Client: One aspartate on a helix of my target, the cell division protein ZapA from Alphaproteobacteria, touches both chains of an antibody Fv.

The target sequence: MKKKNTTKLPYSITTSTLTKINFLFELSEDTKSPISVHQLLDLILSYINKETKITKLSNGDIIQSLAMALAVRMKMVVADEKLVEKIVIDCVSKAINAAKKAEVNSHISGNS

The starting Fv, numbered sequentially along each chain: VH: EVQLQQSGPELVKPGASVKVSCKASGYDFTSGRMYWVKQNHGESLEWIAYILPRVEDVFYNQKFQGKATVTLDKSSSTAFMHLNSLTSEDSAVYYCARFLGDTLFWGQGTLVTVSA VL: QAVVTQESALTTSPGETVTLTCRSSTGAVLEGYFVNWVQEKPDHLFSGLIGVTDKREPGVPARFSGSLTGDKAVLTITGAQTEDEAIYFCALWNSRDFVFGGGTKLTVL

Co-folded model of the target and the binder:
Amino acid sequence: MKKKNTTKLPYSITTSTLTKINFLFELSEDTKSPISVHQLLDLILSYINKETKITKLSNGDIIQSLAMALAVRMKMVVADEKLVEKIVIDCVSKAINAAKKAEVNSHISGNS
Amino acid sequence: EVQLQQSGPELVKPGASVKVSCKASGYDFTSGRMYWVKQNHGESLEWIAYILPRVEDVFYNQKFQGKATVTLDKSSSTAFMHLNSLTSEDSAVYYCARFLGDTLFWGQGTLVTVSA
Amino acid sequence: QAVVTQESALTTSPGETVTLTCRSSTGAVLEGYFVNWVQEKPDHLFSGLIGVTDKREPGVPARFSGSLTGDKAVLTITGAQTEDEAIYFCALWNSRDFVFGGGTKLTVL
Repeated sequence: MKKKNTTKLPYSITTSTLTKINFLFELSEDTKSPISVHQLLDLILSYINKETKITKLSNGDIIQSLAMALAVRMKMVVADEKLVEKIVIDCVSKAINAAKKAEVNSHISGNS
Repeated sequence: EVQLQQSGPELVKPGASVKVSCKASGYDFTSGRMYWVKQNHGESLEWIAYILPRVEDVFYNQKFQGKATVTLDKSSSTAFMHLNSLTSEDSAVYYCARFLGDTLFWGQGTLVTVSA
Repeated sequence: QAVVTQESALTTSPGETVTLTCRSSTGAVLEGYFVNWVQEKPDHLFSGLIGVTDKREPGVPARFSGSLTGDKAVLTITGAQTEDEAIYFCALWNSRDFVFGGGTKLTVL
């Protein structure tokens, strides 16, 4: 196959321990609004962060809930189920691969 | 229809503080995201803060941490930026700007002049 | 922190096609940055032109187009008009960072 332009979405977070993590996510060719994807990701993570501070959710509970939310959204898509599942798995694989490559600037000791 | 109306010009003394406002109209204030932007004397632009009004989160450019503080009032559809410990280097035009989808809207700017 | 570089000034004539470029010090623009193009007219009058690299904002004349060419972002004005005389900023959107170039002063003679 000839060359393929892959649009990237930069994303960064700072953890509660002041560790900065810089991601470069791969977007699908069919992404219609990369900025809207970034905004929704910001909103999702912001809601989770606020809820975690209040209710002290475990990481396992958060991860499980997100996986279930993805499965629910997959089922709501009006299209061939096998195709939708393949697209979802591909999106997840690309996101996990980007997380493996993310630049982590760890803070060894607290300076606050 | 979409409008960002900023507060008027400010003339302040060194060491003082100033509060700039940005009132949104013509759309749901909690939609999309906002920025505060500084335009320096040389006409260069620097982002100050990134704002998610729906969840009231604010993320600062590291250069402006400690200098700028952003607050939001959803009921009045208004974002505020407080600049403290002003110096002549803070003299600039300050803009609020807003993304709705892929479209960027700008406020009219607020001139802040820091003079002894 | 990224440095965004633009031509400081360009001169063109009515009816000519002119291209403005935008480069980043931290890598090729093609690999993860979305480019906004913004026009500043006299008295700090800012208007968005291109919201995401190549997506023209509503109401913007069709003569304005954005693209990526090689390792840089490009704004093309096809058939420049005298009212296009302005300062044009590109901004690279990288996560939450909105890093502006120094602006290109376009003169239409």

Consultant: That is target D42, which hydrogen-bonds to heavy Y50 and forms a salt bridge with light R96. Every structure and binding outcome here is computed from modelled interfaces, not measured. Binder residues are labelled heavy or light; the rest are the target's.

Client: The first round is heavy R33→K + heavy L52→D + light V52→L. The arginine grazes I35 and Q39, the leucine rests on D42 and L43, and the valine on I35.

Consultant: It is a poorer predicted binder, with no reliable pose. An aspartate beside D42 may be repelled.

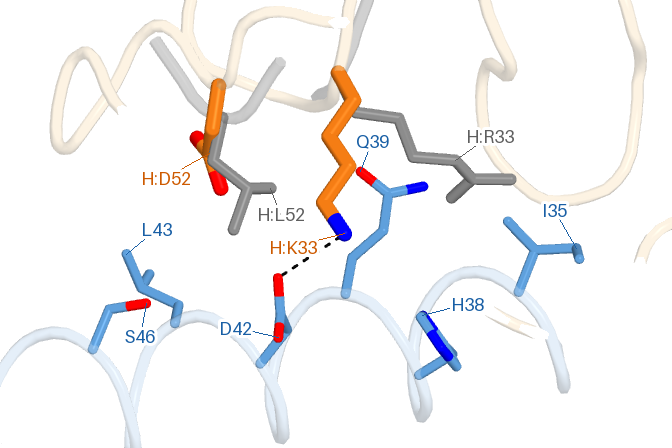
Heavy R33→K + heavy L52→D near target Q39, D42 and L43, with old side chains gray, new ones orange and target residues blue. Only one of the repeated predictions is pictured each time, with dashes for its possible hydrogen bonds; the discussion ignores those that don't recur across predictions.

Client: What about heavy L52→M + light S95→N + light R96→Y? Both light residues contact Y11 and hydrogen-bond to S12.

Consultant: Again a poorer predicted binder, and its placement is uncertain. Removing the arginine's charge without supplying another near D42 might hurt.

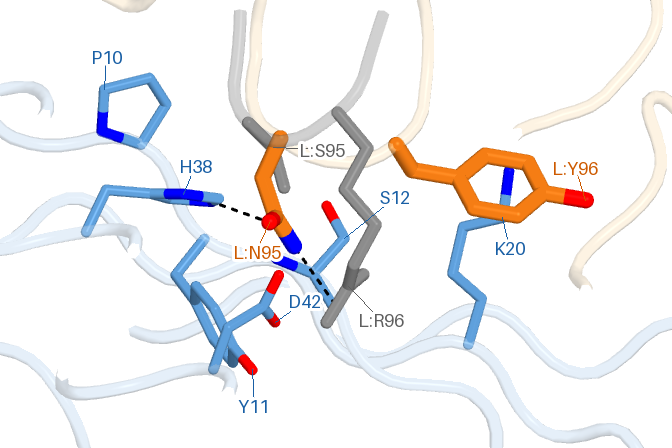
Light S95→N + light R96→Y near target Y11, S12 and D42.

Client: And heavy L52→V + heavy F59→L + light F34→W? Heavy F59 brushes S46; light F34 lies against T7, K8, L9 and P34.

Consultant: That makes a much poorer predicted binder. Tryptophan could crowd its niche, but there is no trustworthy pose to check.

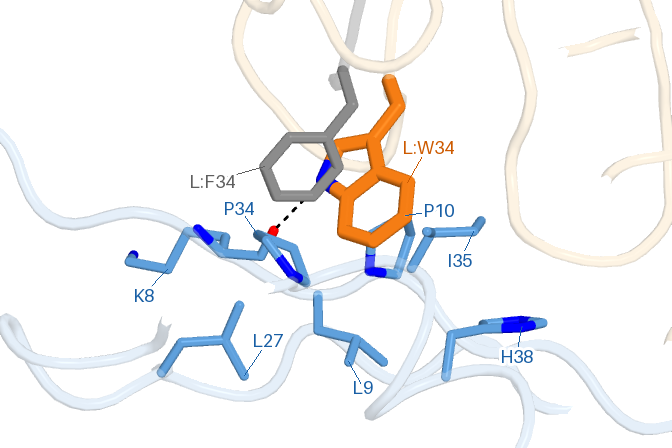
Light F34→W among target K8, L9, P10 and P34.

Client: Heavy L52→H + heavy F59→L + light W93→L? The tryptophan covers I35 and H38.

Consultant: A poorer predicted binder, also without a settled pose. Leucine probably covers less of that surface.

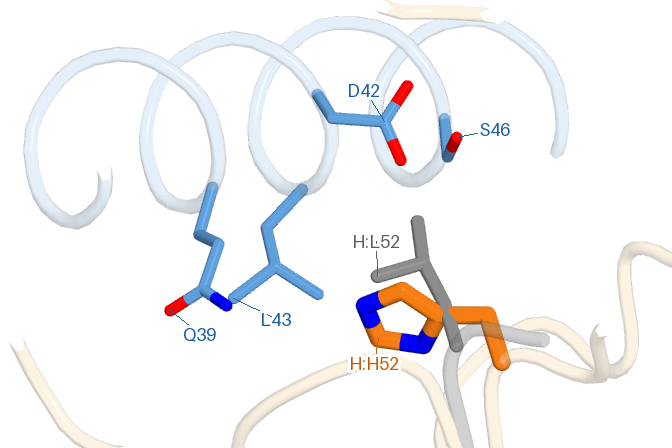
Heavy L52→H near target D42 and L43.

Client: Next is heavy G32→Q + heavy V55→D + light V52→W. The glycine skims Q39; heavy V55 sits against L43, S46 and Y47.

Consultant: The result is a poorer predicted binder whose contacts are unclear. Burying a charge against leucine and tyrosine could be costly.

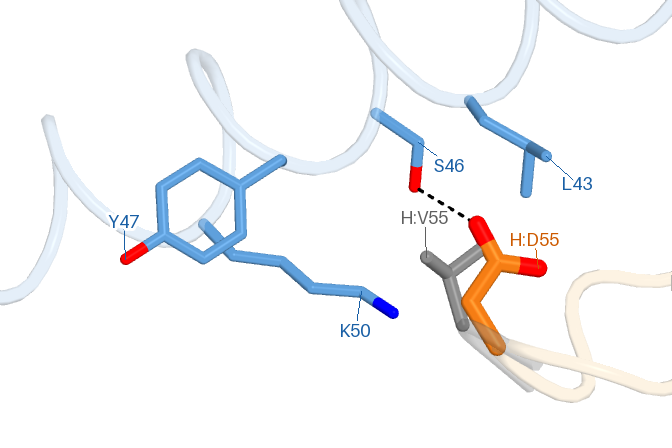
Heavy V55→D near target L43, S46, Y47 and K50.

Client: Heavy R54→E + heavy F99→Y? The arginine just reaches L43 and Y47; the phenylalanine has no lasting contact.

Consultant: This is a poorer predicted binder, with no dependable pose to explain it. The start remains the working design.

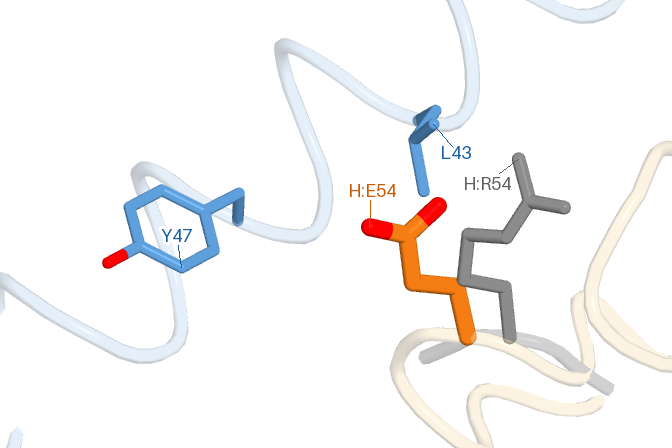
Heavy R54→E beside target L43 and Y47.

Client: Heavy L52→K + light R96→A, then, altering two residues that touch D42?

Consultant: A better predicted binder, and it becomes the working design. The pose shifts: heavy K52 and heavy R33 both form salt bridges with D42, and heavy R54 settles on L43 and Y47. Light A96 only brushes S12, and heavy Y50 and heavy D57 lose their hydrogen bonds to D42 and S46. Two positive charges plausibly serve the aspartate better than one.

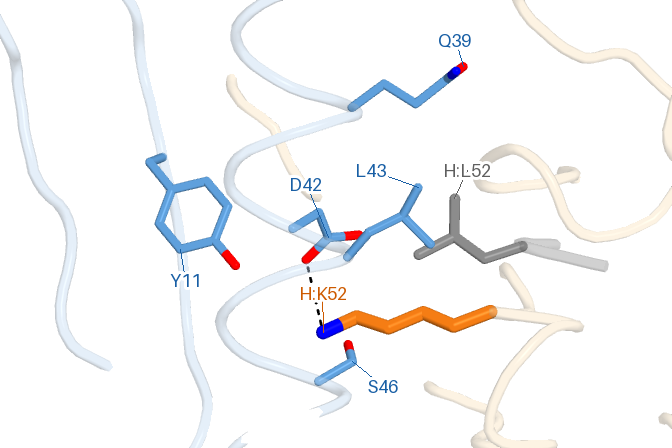
Heavy L52→K near target D42, L43 and S46.

Client: On that design, heavy G32→K + heavy R54→Y + heavy V58→T? The glycine skims Q39, the arginine lies on L43 and Y47, and the valine has no regular partner.

Consultant: It is a much better predicted binder, so all three carry forward. Heavy Y54 lies across L43, S46 and Y47 and hydrogen-bonds to D42, heavy K32 rests on Q39, and heavy T58 stays uninvolved. Tyrosine seems to suit this patch, offering a ring for nonpolar surface and a hydroxyl for the acid, though the changes share the credit.

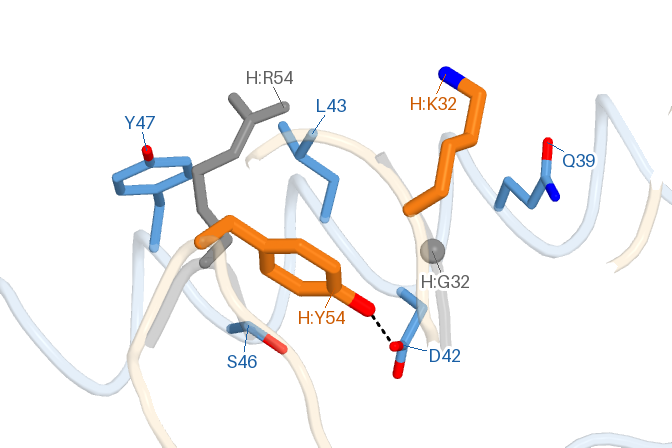
Heavy R54→Y + heavy G32→K against target Q39, D42, L43 and Y47.

Client: Heavy Y54→W + light F34→Y + light W93→Y? Besides that new tyrosine, these alter the rings on T7 through P10, P34, I35 and H38.

Consultant: A much poorer predicted binder, lacking a reliable pose. Aromatic rings differ in shape and polarity, and at least one of these apparently fits badly.

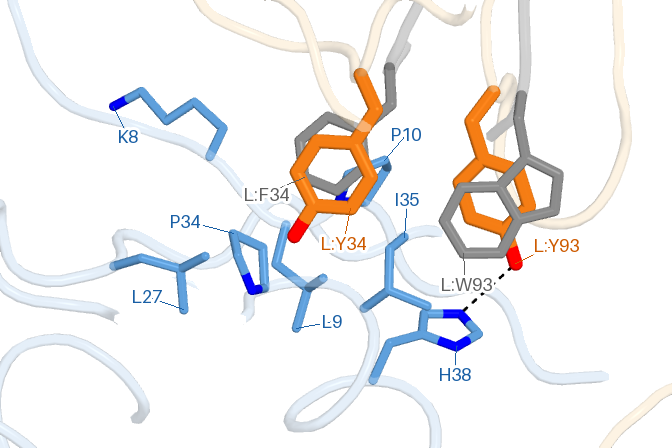
Light F34→Y + light W93→Y near target P10, P34, I35 and H38.

Client: Heavy S31→T + heavy R98→F + light D54→E? The serine grazes L43; the others touch nothing consistently.

Consultant: This gives a better predicted binder and the new working design. Their own contacts stay much the same and don't explain it. Elsewhere, the heavy F99 backbone gains a hydrogen bond to Q39, and light K55 one to the backbone of target K32, while some light-chain packing is lost. The effect may be indirect.

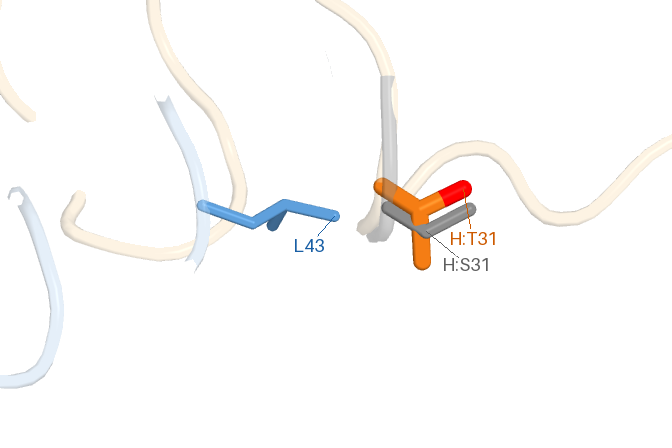
Heavy S31→T beside target L43.

Client: Heavy K32→N + heavy D102→M + light A96→H? The lysine rests on Q39, the aspartate hydrogen-bonds to S33 and the I35 backbone, and the alanine brushes S12 and K20.

Consultant: That is a much poorer predicted binder. Heavy M102 loses both bonds and only grazes target K32, heavy N32 hardly reaches Q39, and light H96 adds nothing. Methionine likely cannot replace a carboxylate as hydrogen-bond acceptor.

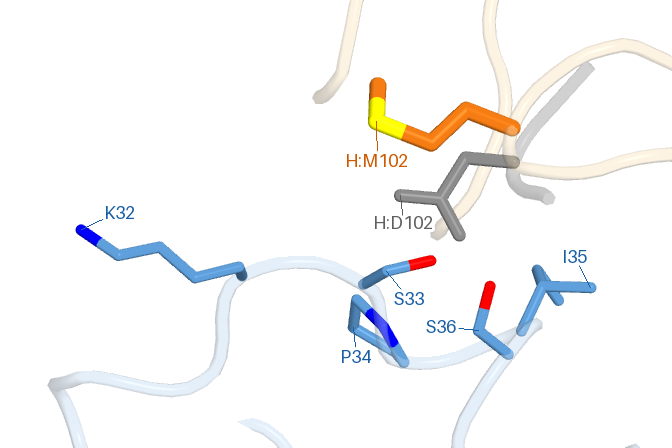
Heavy D102→M near target K32, S33 and I35.

Client: Heavy R33→L + light G32→V? The arginine pairs with D42; the glycine skims P10 and L24.

Consultant: A much poorer predicted binder. Light V32 packs against K8, P10 and L24, but heavy L33 merely brushes Q39, and heavy K52 loses a hydrogen bond to S46. The missing salt bridge is a likely cause.

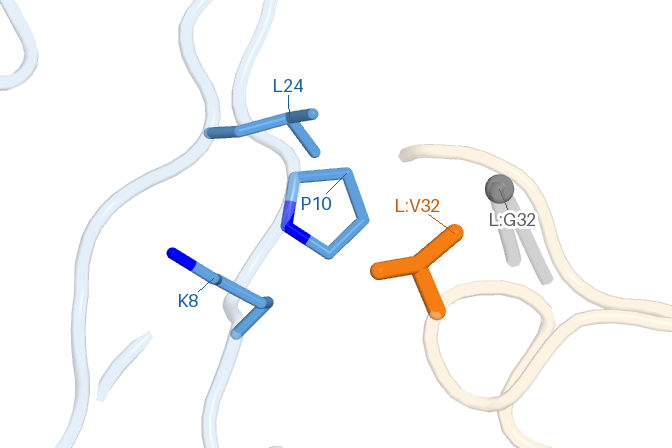
Light G32→V near target K8, P10 and L24, with the old binder laid onto the new pose.

Client: Heavy K32→H + heavy Y54→L? These residues touch Q39 and the patch from D42 to Y47, respectively.

Consultant: The pair makes a poorer predicted binder. Histidine adds a hydrogen bond to Q39, but leucine keeps only Y47, probably too little to replace the ring and hydroxyl.

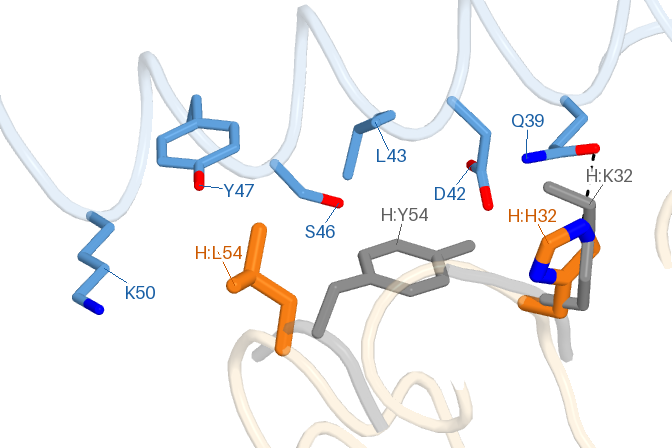
Heavy Y54→L + heavy K32→H near target Q39, D42 and Y47.

Client: Heavy F99→L + heavy D102→E + light G32→Y? The phenylalanine packs against I35, the aspartate holds S33 and I35, and the glycine skims P10 and L24.

Consultant: It comes out a much poorer predicted binder. Both heavy positions keep their contacts, and light Y32 meets K8, P10 and L24. However, light S95 loses hydrogen bonds to H38 and the S12 backbone, and light F34 leaves T7. The added bulk may displace those neighbours.

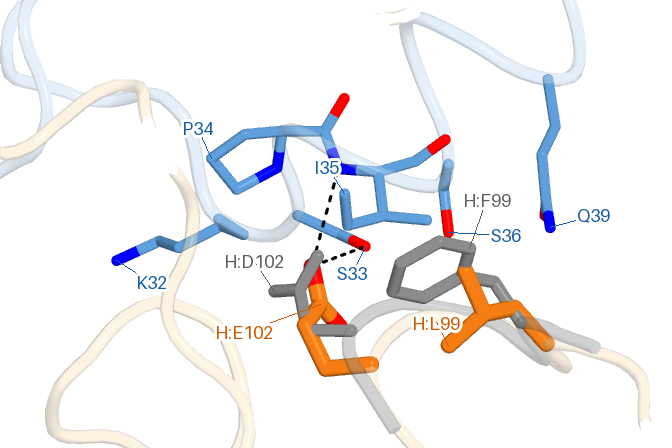
Heavy D102→E + heavy F99→L near target S33, I35 and Q39.

Client: Heavy K32→Q + heavy Y54→T + light E54→N? That revisits Q39 and the tyrosine's patch; the glutamate has no regular partner.

Consultant: Here we get a much poorer predicted binder. Glutamine hydrogen-bonds to Q39, threonine touches only Y47, and asparagine stays uninvolved. Threonine's hydroxyl presumably cannot reach D42.

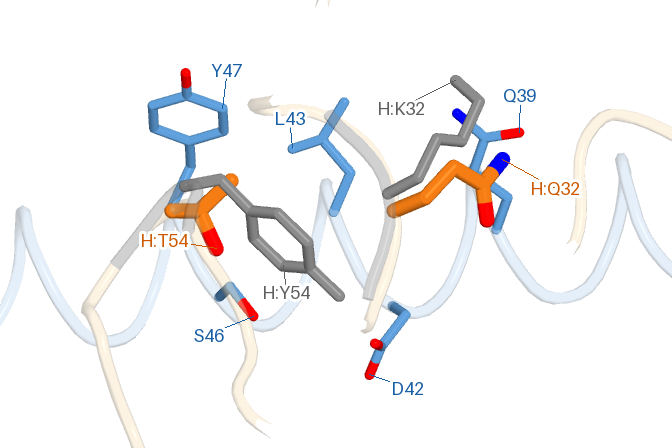
Heavy Y54→T + heavy K32→Q near target Q39, D42 and Y47.

Client: Light G32→V + light K55→Y? The glycine lies near P10 and L24; the lysine bonds to the backbone of target K32.

Consultant: A poorer predicted binder. Valine only grazes P10 this time, and tyrosine finds no lasting contact, so a hydrogen bond seems lost for little return.

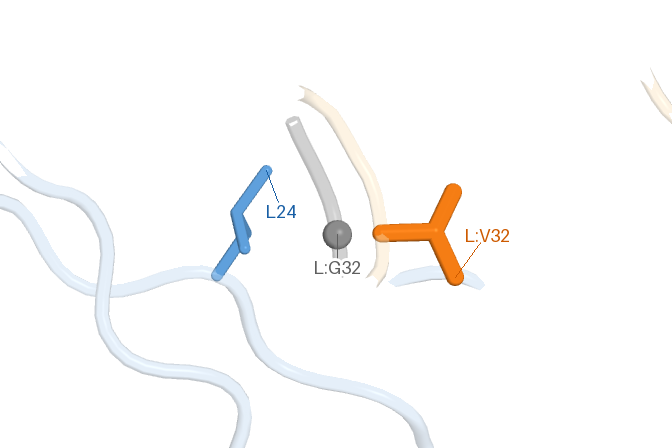
Light G32→V near target L24.

Client: Heavy R33→Y + light V52→Y? The arginine pairs with D42, and the valine now rests on P34.

Consultant: This is a much poorer predicted binder despite new contacts. Heavy Y33 hydrogen-bonds to H38 and Q39, while light Y52 bonds to the backbone of target T31 and lies against target K32 and P34. Neutral contacts apparently don't repay the lost salt bridge.

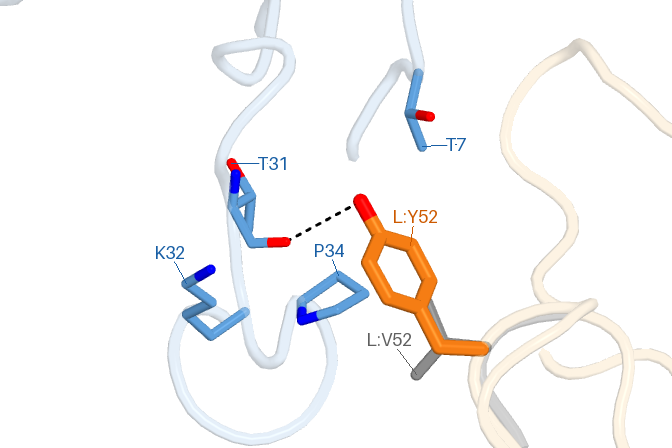
Light V52→Y near target T31, K32 and P34, with the old binder laid onto the new pose.

Client: Heavy Y54→R + light G32→T? The tyrosine spans D42 to Y47; the glycine skims P10 and L24.

Consultant: It is a poorer predicted binder. Threonine meets K8 and L24, but arginine keeps only L43, and heavy K74 comes near the like-charged K50. Reduced coverage of the helix is again a plausible cause.

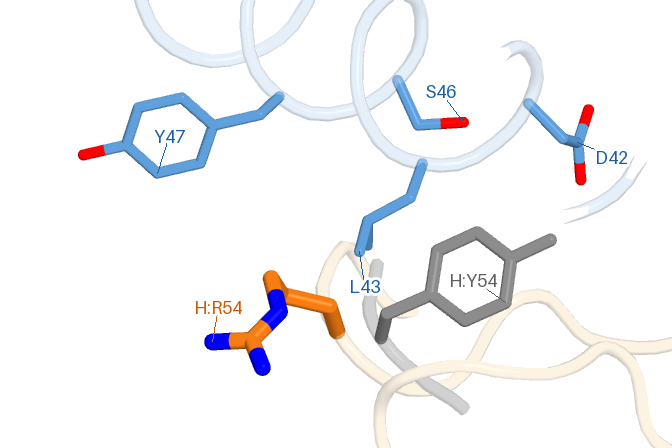
Heavy Y54→R near target D42, L43, S46 and Y47.

Client: Which design is best overall?

Consultant: The working design from round ten, a much better predicted binder than the start, with a confidently modelled interface. It carries heavy S31→T + heavy G32→K + heavy L52→K + heavy R54→Y + heavy V58→T + heavy R98→F + light D54→E + light R96→A.

Its sequence: VH: EVQLQQSGPELVKPGASVKVSCKASGYDFTTKRMYWVKQNHGESLEWIAYIKPYVEDTFYNQKFQGKATVTLDKSSSTAFMHLNSLTSEDSAVYYCAFFLGDTLFWGQGTLVTVSA VL: QAVVTQESALTTSPGETVTLTCRSSTGAVLEGYFVNWVQEKPDHLFSGLIGVTEKREPGVPARFSGSLTGDKAVLTITGAQTEDEAIYFCALWNSADFVFGGGTKLTVL

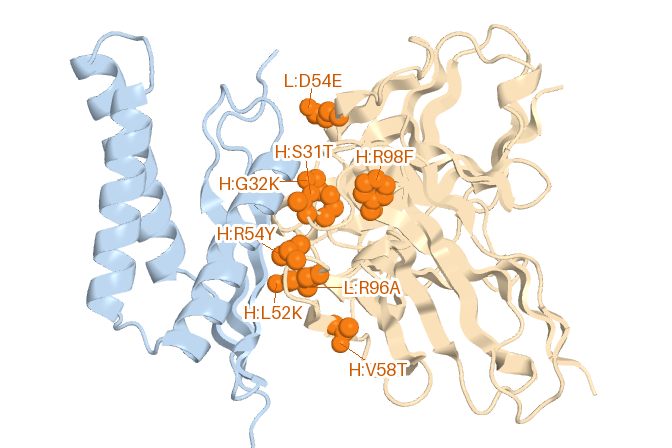
The final complex, with the target pale blue, the binder pale orange and side chains that differ from the start as orange spheres.

Client: So what does this target want?

Consultant: No change was tried alone, so each position's role is inferred. The predictions favor surrounding D42 with positive charges at heavy 33 and 52, plus a tyrosine at heavy 54 that bonds to it while covering L43, S46 and Y47. They favor a carboxylate at heavy 102 for S33 and the I35 backbone, and keeping heavy F99, light F34 and light W93 around I35. Light S95 and light K55 supply hydrogen bonds to the target's backbone.

They disfavor neutral replacements for heavy R33, substitutes for heavy Y54, and anything larger than glycine at light 32. Extra contacts elsewhere do not appear to compensate for loosening the hold on D42.